A tyrosine on a helix, flanked in sequence by an aspartate and a glutamate, is the landmark of this site on an archaeal ribbon-helix-helix protein with a CopG domain. The binder is an 80-residue miniprotein. All structures and binding effects described here come from computation, not from measurement.

Target sequence: MNMGADVGIVRSTGKVVGAKLTRNEICQINKLVEAGLYLNPSDFIREAVREKLASIKVIEYRDVDCETAKKEVAGYFQMKDEAYASDASTDLQLDYELVCNIMDDLEKEGKMETVE

Starting binder: DSELRLEPVLMTLAYIDAEGRRRRKTFPIFVLTRRTGDRVTRLLLIIPEEAYEILRRLPVLRIKSGDHPGVGKRLRRRRQ

That tyrosine is target Tyr96, and binder Ile63 rests against it. The binder's third strand pairs with the target strand running from Lys57 to Tyr61, while its fifth strand pairs with the target segments around Ala83 and Glu113. Each design below is made from, and compared with, the best so far, called the incumbent. At first this is the starting binder.

What does p.Leu43Asn/p.Arg79His do?

Prediction: The pair is deleterious, and the incumbent stays. Binder Leu43, in the third strand, shares a backbone hydrogen bond with target Tyr61 and leans on target Asp63, whereas binder Arg79, in a loop, has no lasting contact. The new design cannot be placed reliably on the target. Asparagine, polar and a poor strand former, is the likelier culprit, though neither mutation is tested alone.

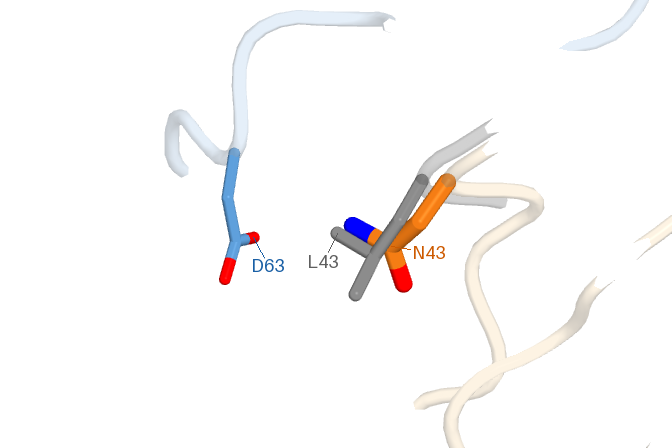
Binder p.Leu43Asn beside target Asp63, with the old side chain gray, the new one orange and the target blue. Only one of the repeated predictions is pictured each time, with dashes for its possible hydrogen bonds; the text goes by what most predictions agree on, which may be fewer bonds.

How does p.Arg78His fare?

Prediction: It is computed to be neutral and is not kept. Binder Arg78, in the loop after the fifth strand, forms a salt bridge with target Glu113 and hydrogen bonds to the backbone of target Gly110 and Met112. Histidine gives these up but still lies against that segment and keeps the backbone bond to target Lys111, which may be enough.

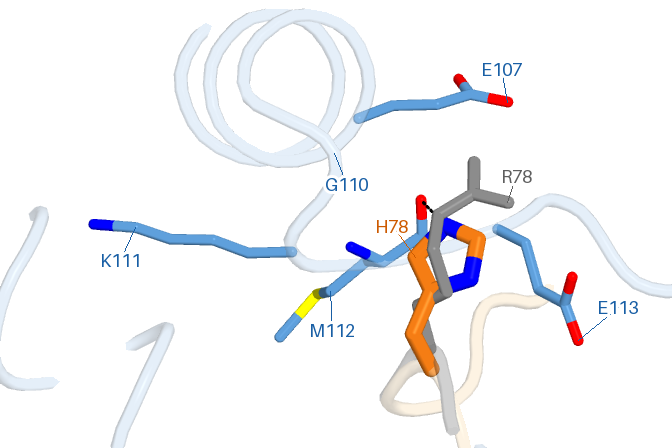
Binder p.Arg78His with target Gly110, Lys111, Met112 and Glu113.

What follows from p.Lys73Leu/p.Leu75Val, both in the fifth strand?

Prediction: The effect is neutral, leaving the incumbent in place. Binder position 73 loses its salt bridges to target Asp104 and Glu107. The shorter Val75 still reaches target Met103, but no longer Met112, Glu113 or Thr114. Backbone pairing with target Ala85 and Ala83 survives, suggesting that it matters more here than the lost side-chain contacts.

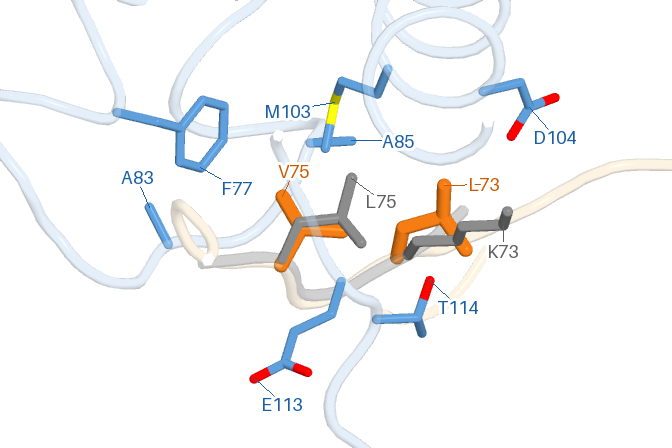
Binder p.Lys73Leu/p.Leu75Val with target Ala83, Ala85, Met103 and Asp104.

What happens with p.Gly72Val?

Prediction: No real change is expected, and glycine stays. The backbone of binder Gly72, in the fifth strand, hydrogen-bonds to target Tyr96, while valine makes no persistent contact with the target. Its preference for strands may offset the lost bond.

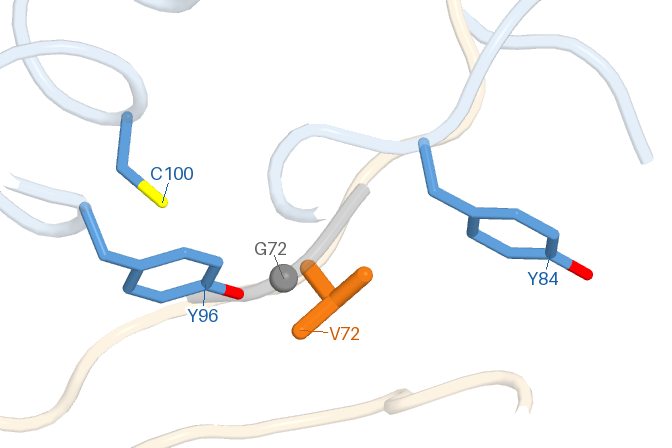
Binder p.Gly72Val with target Tyr84, Tyr96 and Cys100.

And with p.Arg34Ala/p.Gly72Leu?

Prediction: This design is computed to be strongly unfavorable and is dropped. Alanine cannot make the salt bridge from binder Arg34, in the second strand, to target Asp63, and leucine adds bulk where binder Gly72 meets target Tyr96. The complex has no dependable modelled arrangement. Since valine is tolerated at 72, the cause could be leucine's longer reach, the lost charge, or both.

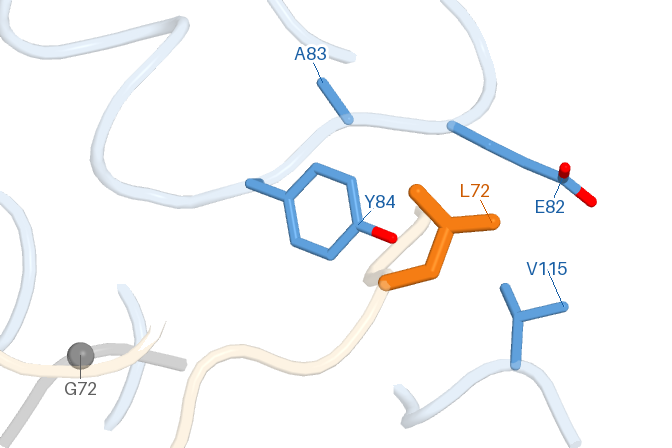
Binder p.Gly72Leu with target Glu82, Ala83, Tyr84 and Val115, the old binder superimposed on the new pose.

What is the effect of p.Arg74Met?

Prediction: The mutation is neutral and is not carried forward. Binder Arg74, in the fifth strand, forms a salt bridge with target Glu82 and lies against target Tyr84 and Val115. Methionine covers the same residues plus target Ala83, and retains the backbone bond to Val115. Elsewhere, binder Arg39 loses a hydrogen bond to the backbone of target Val64. A long uncharged side chain seems an adequate substitute.

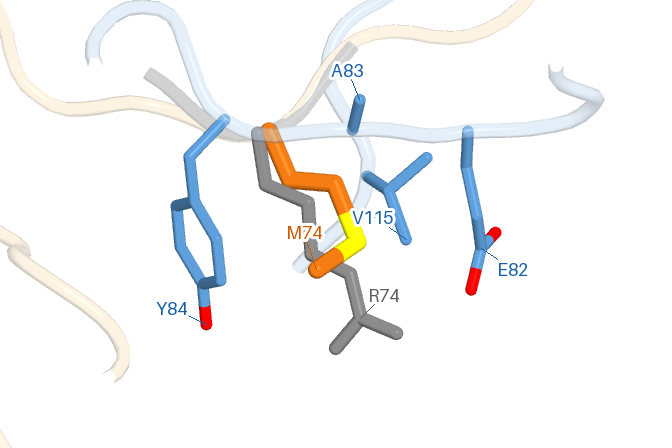
Binder p.Arg74Met with target Glu82, Ala83, Tyr84 and Val115.

How does p.Arg78Lys compare with the incumbent?

Prediction: The two are about level, so arginine remains. Although positive, lysine in this binder loop reproduces neither the salt bridge to target Glu113 nor the hydrogen bonds to target Gly110 and Met112. Like histidine, it preserves the backbone bond to target Lys111, again implying that arginine's extra interactions are dispensable.

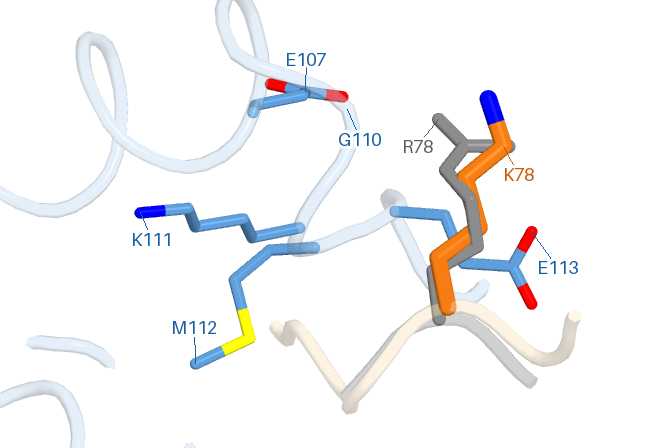
Binder p.Arg78Lys with target Gly110, Lys111, Met112 and Glu113.

What comes of p.Ile47Val/p.Val71Thr?

Prediction: Together they are neutral, and the incumbent stands. In the third strand, binder Val47 keeps the backbone bond to target Lys57 and the contact with target Ile59, and now also rests on Lys57. In the fifth, binder Val71 only grazes target Tyr96 and Cys100, whereas Thr71 bonds to Tyr96 through its backbone. Binder Arg39 loses its bond to target Val64, so small gains and losses may cancel.

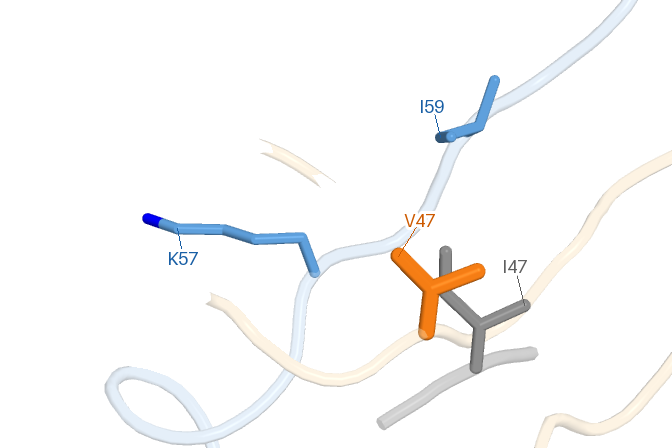
Binder p.Ile47Val with target Lys57 and Ile59.

What does p.Leu43Gly/p.Glu49Pro do?

Prediction: A strongly deleterious effect is computed, and the design is set aside. In the incumbent, Leu43 pairs with target Tyr61, and Glu49, in the first helix, lies against target Lys57. The mutant finds no trustworthy placement. Glycine could loosen the strand, and proline, lacking an amide hydrogen, could disturb the nearby backbone, but their shares cannot be separated.

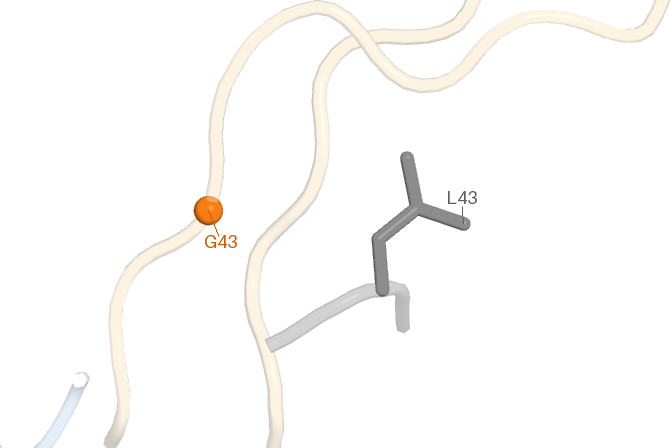
Binder p.Leu43Gly, the old binder superimposed on the new pose, with no target residue near enough to draw.

How does p.Arg62Ser/p.Gly70Ile fare?

Prediction: It is strongly beneficial and becomes the incumbent. Neither original binder residue has a stable target contact. Ile70, in the fifth strand, now settles against target Tyr96, Glu97 and Cys100, while Ser62, in the fourth, just brushes Tyr96. Binder Ile47 gains contact with target Lys57, and binder Leu55 with target Ile59 and Thr90. Covering the helix surface with a hydrophobic side chain is a plausible explanation, but the gain belongs to the pair.

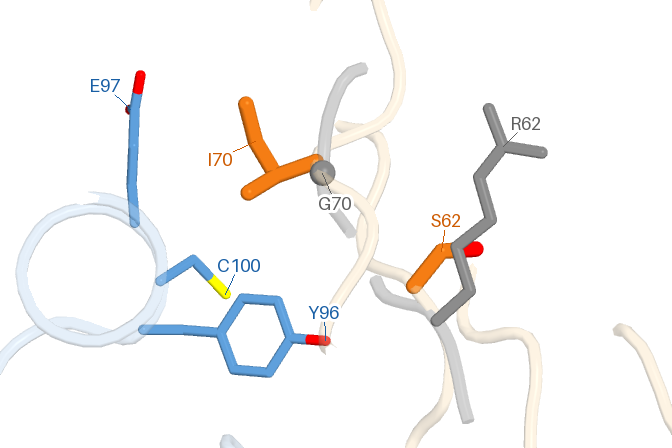
Binder p.Arg62Ser/p.Gly70Ile with target Tyr96, Glu97 and Cys100.

What happens when p.Leu44Ala is added?

Prediction: The mutation is computed to be unfavorable and is not kept. Binder Leu44, in the third strand, rests on target Glu60, whereas alanine only skims the target from Val58 to Tyr61. Binder Ile47 also loses its packing against target Lys57. Thinner side-chain cover over the paired strands may account for the cost.

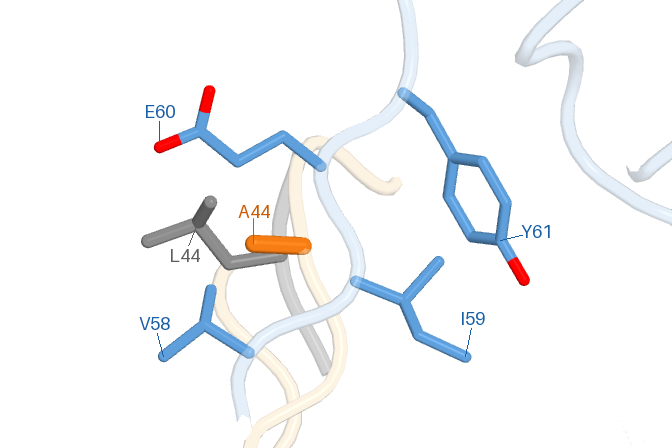
Binder p.Leu44Ala with target Val58, Ile59, Glu60 and Tyr61.

What does p.Ile47Val do as a single mutation?

Prediction: It is beneficial, and this design takes over as the incumbent. Binder Val47 holds on to the backbone bond and packing with target Lys57 but gives up isoleucine's contact with target Ile59. These contacts do not explain the gain. The same mutation is neutral alongside p.Val71Thr in the starting binder, so its value may depend on context.

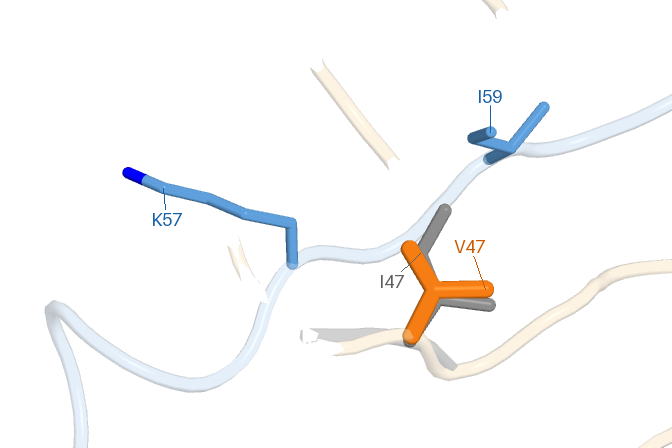
Binder p.Ile47Val beside target Lys57 and Ile59.

What is the effect of p.Leu45Ile/p.Leu75Thr?

Prediction: The combination is unfavorable, and both leucines stay. Binder Ile45, in the third strand, keeps its backbone bond to target Ile59 and its contact with target Tyr61, adding packing against Ile59. Binder Thr75 still touches target Met103, Met112 and Glu113, but not Thr114. Binder Arg42 gains contact with target Tyr61 and loses its salt bridge to target Glu97, while binder Arg77 and Arg78 lose hydrogen bonds to the target backbone. As valine at 75 is tolerated in an earlier pair, a hydroxyl among methionines may be the trouble, though Ile45 cannot be excluded.

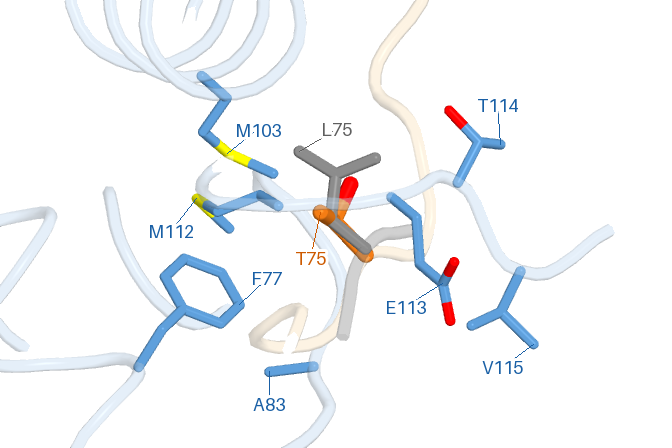
Binder p.Leu75Thr with target Phe77, Met103, Met112, Glu113 and Thr114.

How does p.Leu44Ala behave in the incumbent that carries Val47?

Prediction: Here it is neutral, and it is not adopted. Binder Leu44 lies against target Val58 and Glu60, and alanine again makes only glancing contact with that strand. The local loss resembles the earlier one and does not explain the different outcome, although this time binder position 47 keeps its packing against target Lys57.

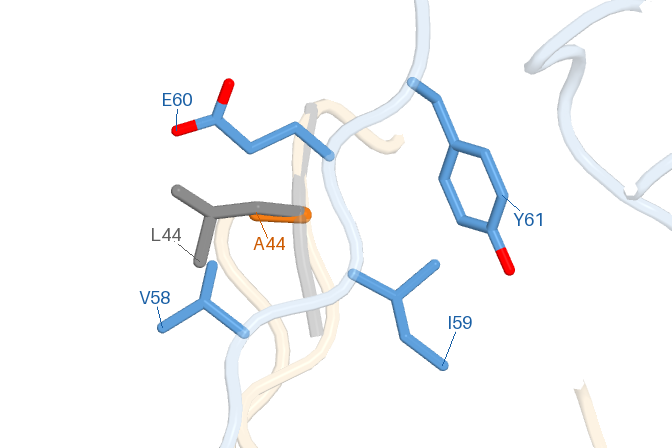
Binder p.Leu44Ala beside the target strand from Val58 to Tyr61.

What follows from p.Glu49Ala/p.Arg56Gln, both in the first helix?

Prediction: Little changes, and the incumbent is retained. Binder Ala49 keeps the backbone bond to target Ser55 and the contact with target Lys57, and also nestles against Ser55. Binder Arg56 rests on target Thr90, which glutamine hardly reaches. Binder Arg39 loses its salt bridge to target Asp63. Neither charged helix side chain appears essential.

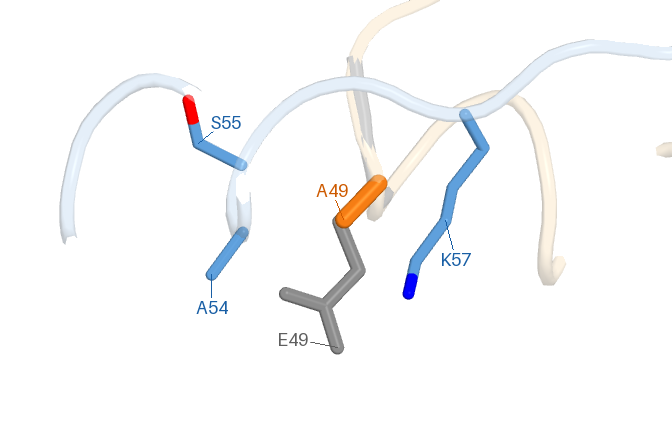
Binder p.Glu49Ala with target Ala54, Ser55 and Lys57.

What comes of p.Ile16Val/p.Ile63Leu?

Prediction: These mutations are computed to be unfavorable together and are discarded. Binder Ile16, in the first strand, has a faint contact with target Tyr84 that valine lacks. At binder position 63, in the fourth strand, leucine meets target Tyr96 as isoleucine does. The contacts reveal little; poorer packing within the binder or leucine's weaker strand preference could contribute.

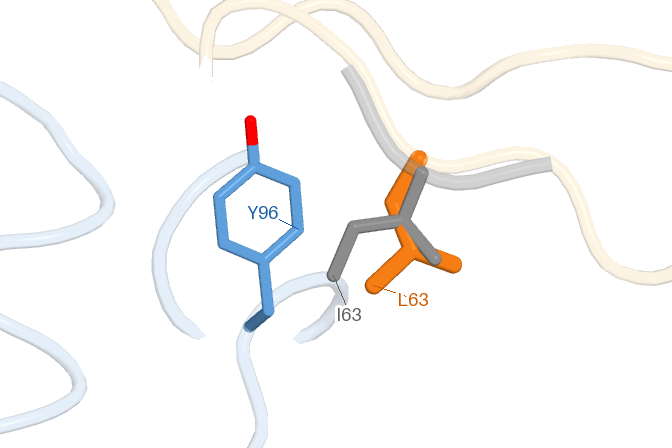
Binder p.Ile63Leu with target Tyr96.

The best design overall is p.Ile47Val/p.Arg62Ser/p.Gly70Ile. It is computed to be far more favorable than the start, and its interface is modelled with confidence.

Final binder: DSELRLEPVLMTLAYIDAEGRRRRKTFPIFVLTRRTGDRVTRLLLIVPEEAYEILRRLPVLSIKSGDHPIVGKRLRRRRQ

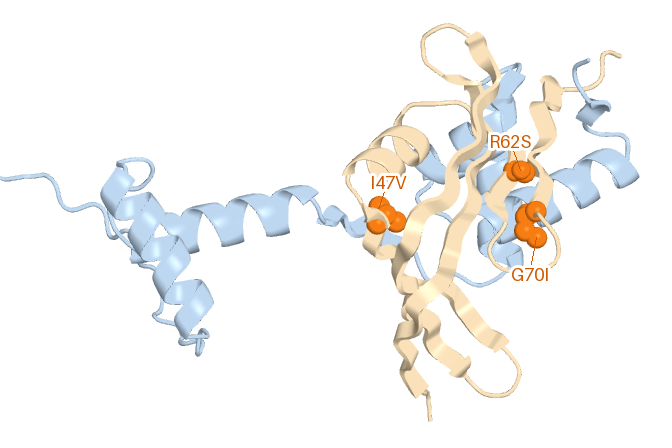
The whole final complex, target pale blue and binder pale orange, with the side chains that differ from the start as orange spheres.

For this target, the predictions favor a binder that pairs with its strands, backbone to backbone. Binder positions 43, 45 and 47 bond to target Tyr61, Ile59 and Lys57, and binder positions 73 to 78 bond to the target segments around Ala83 and Glu113. The favored third strand is aliphatic, with leucine at 43, 44 and 45 and valine at 47. Around target Tyr96, the best design places isoleucine at binder positions 63 and 70, accompanied by serine at 62. Binder position 75 appears to suit a nonpolar side chain facing target Met103.

Positive binder residues complement the target's acidic surface, but the salt bridges from 73, 74 and 78 can each be lost at little predicted cost. The changes to avoid, all seen only in paired mutations, are asparagine or glycine at binder position 43, proline at 49, leucine at 72 with loss of Arg34, threonine at 75 with isoleucine at 45, and leucine at 63 with valine at 16. Above all, the predictions favor intact strand pairing, with hydrophobic cover over the target helix at Tyr96 and Cys100.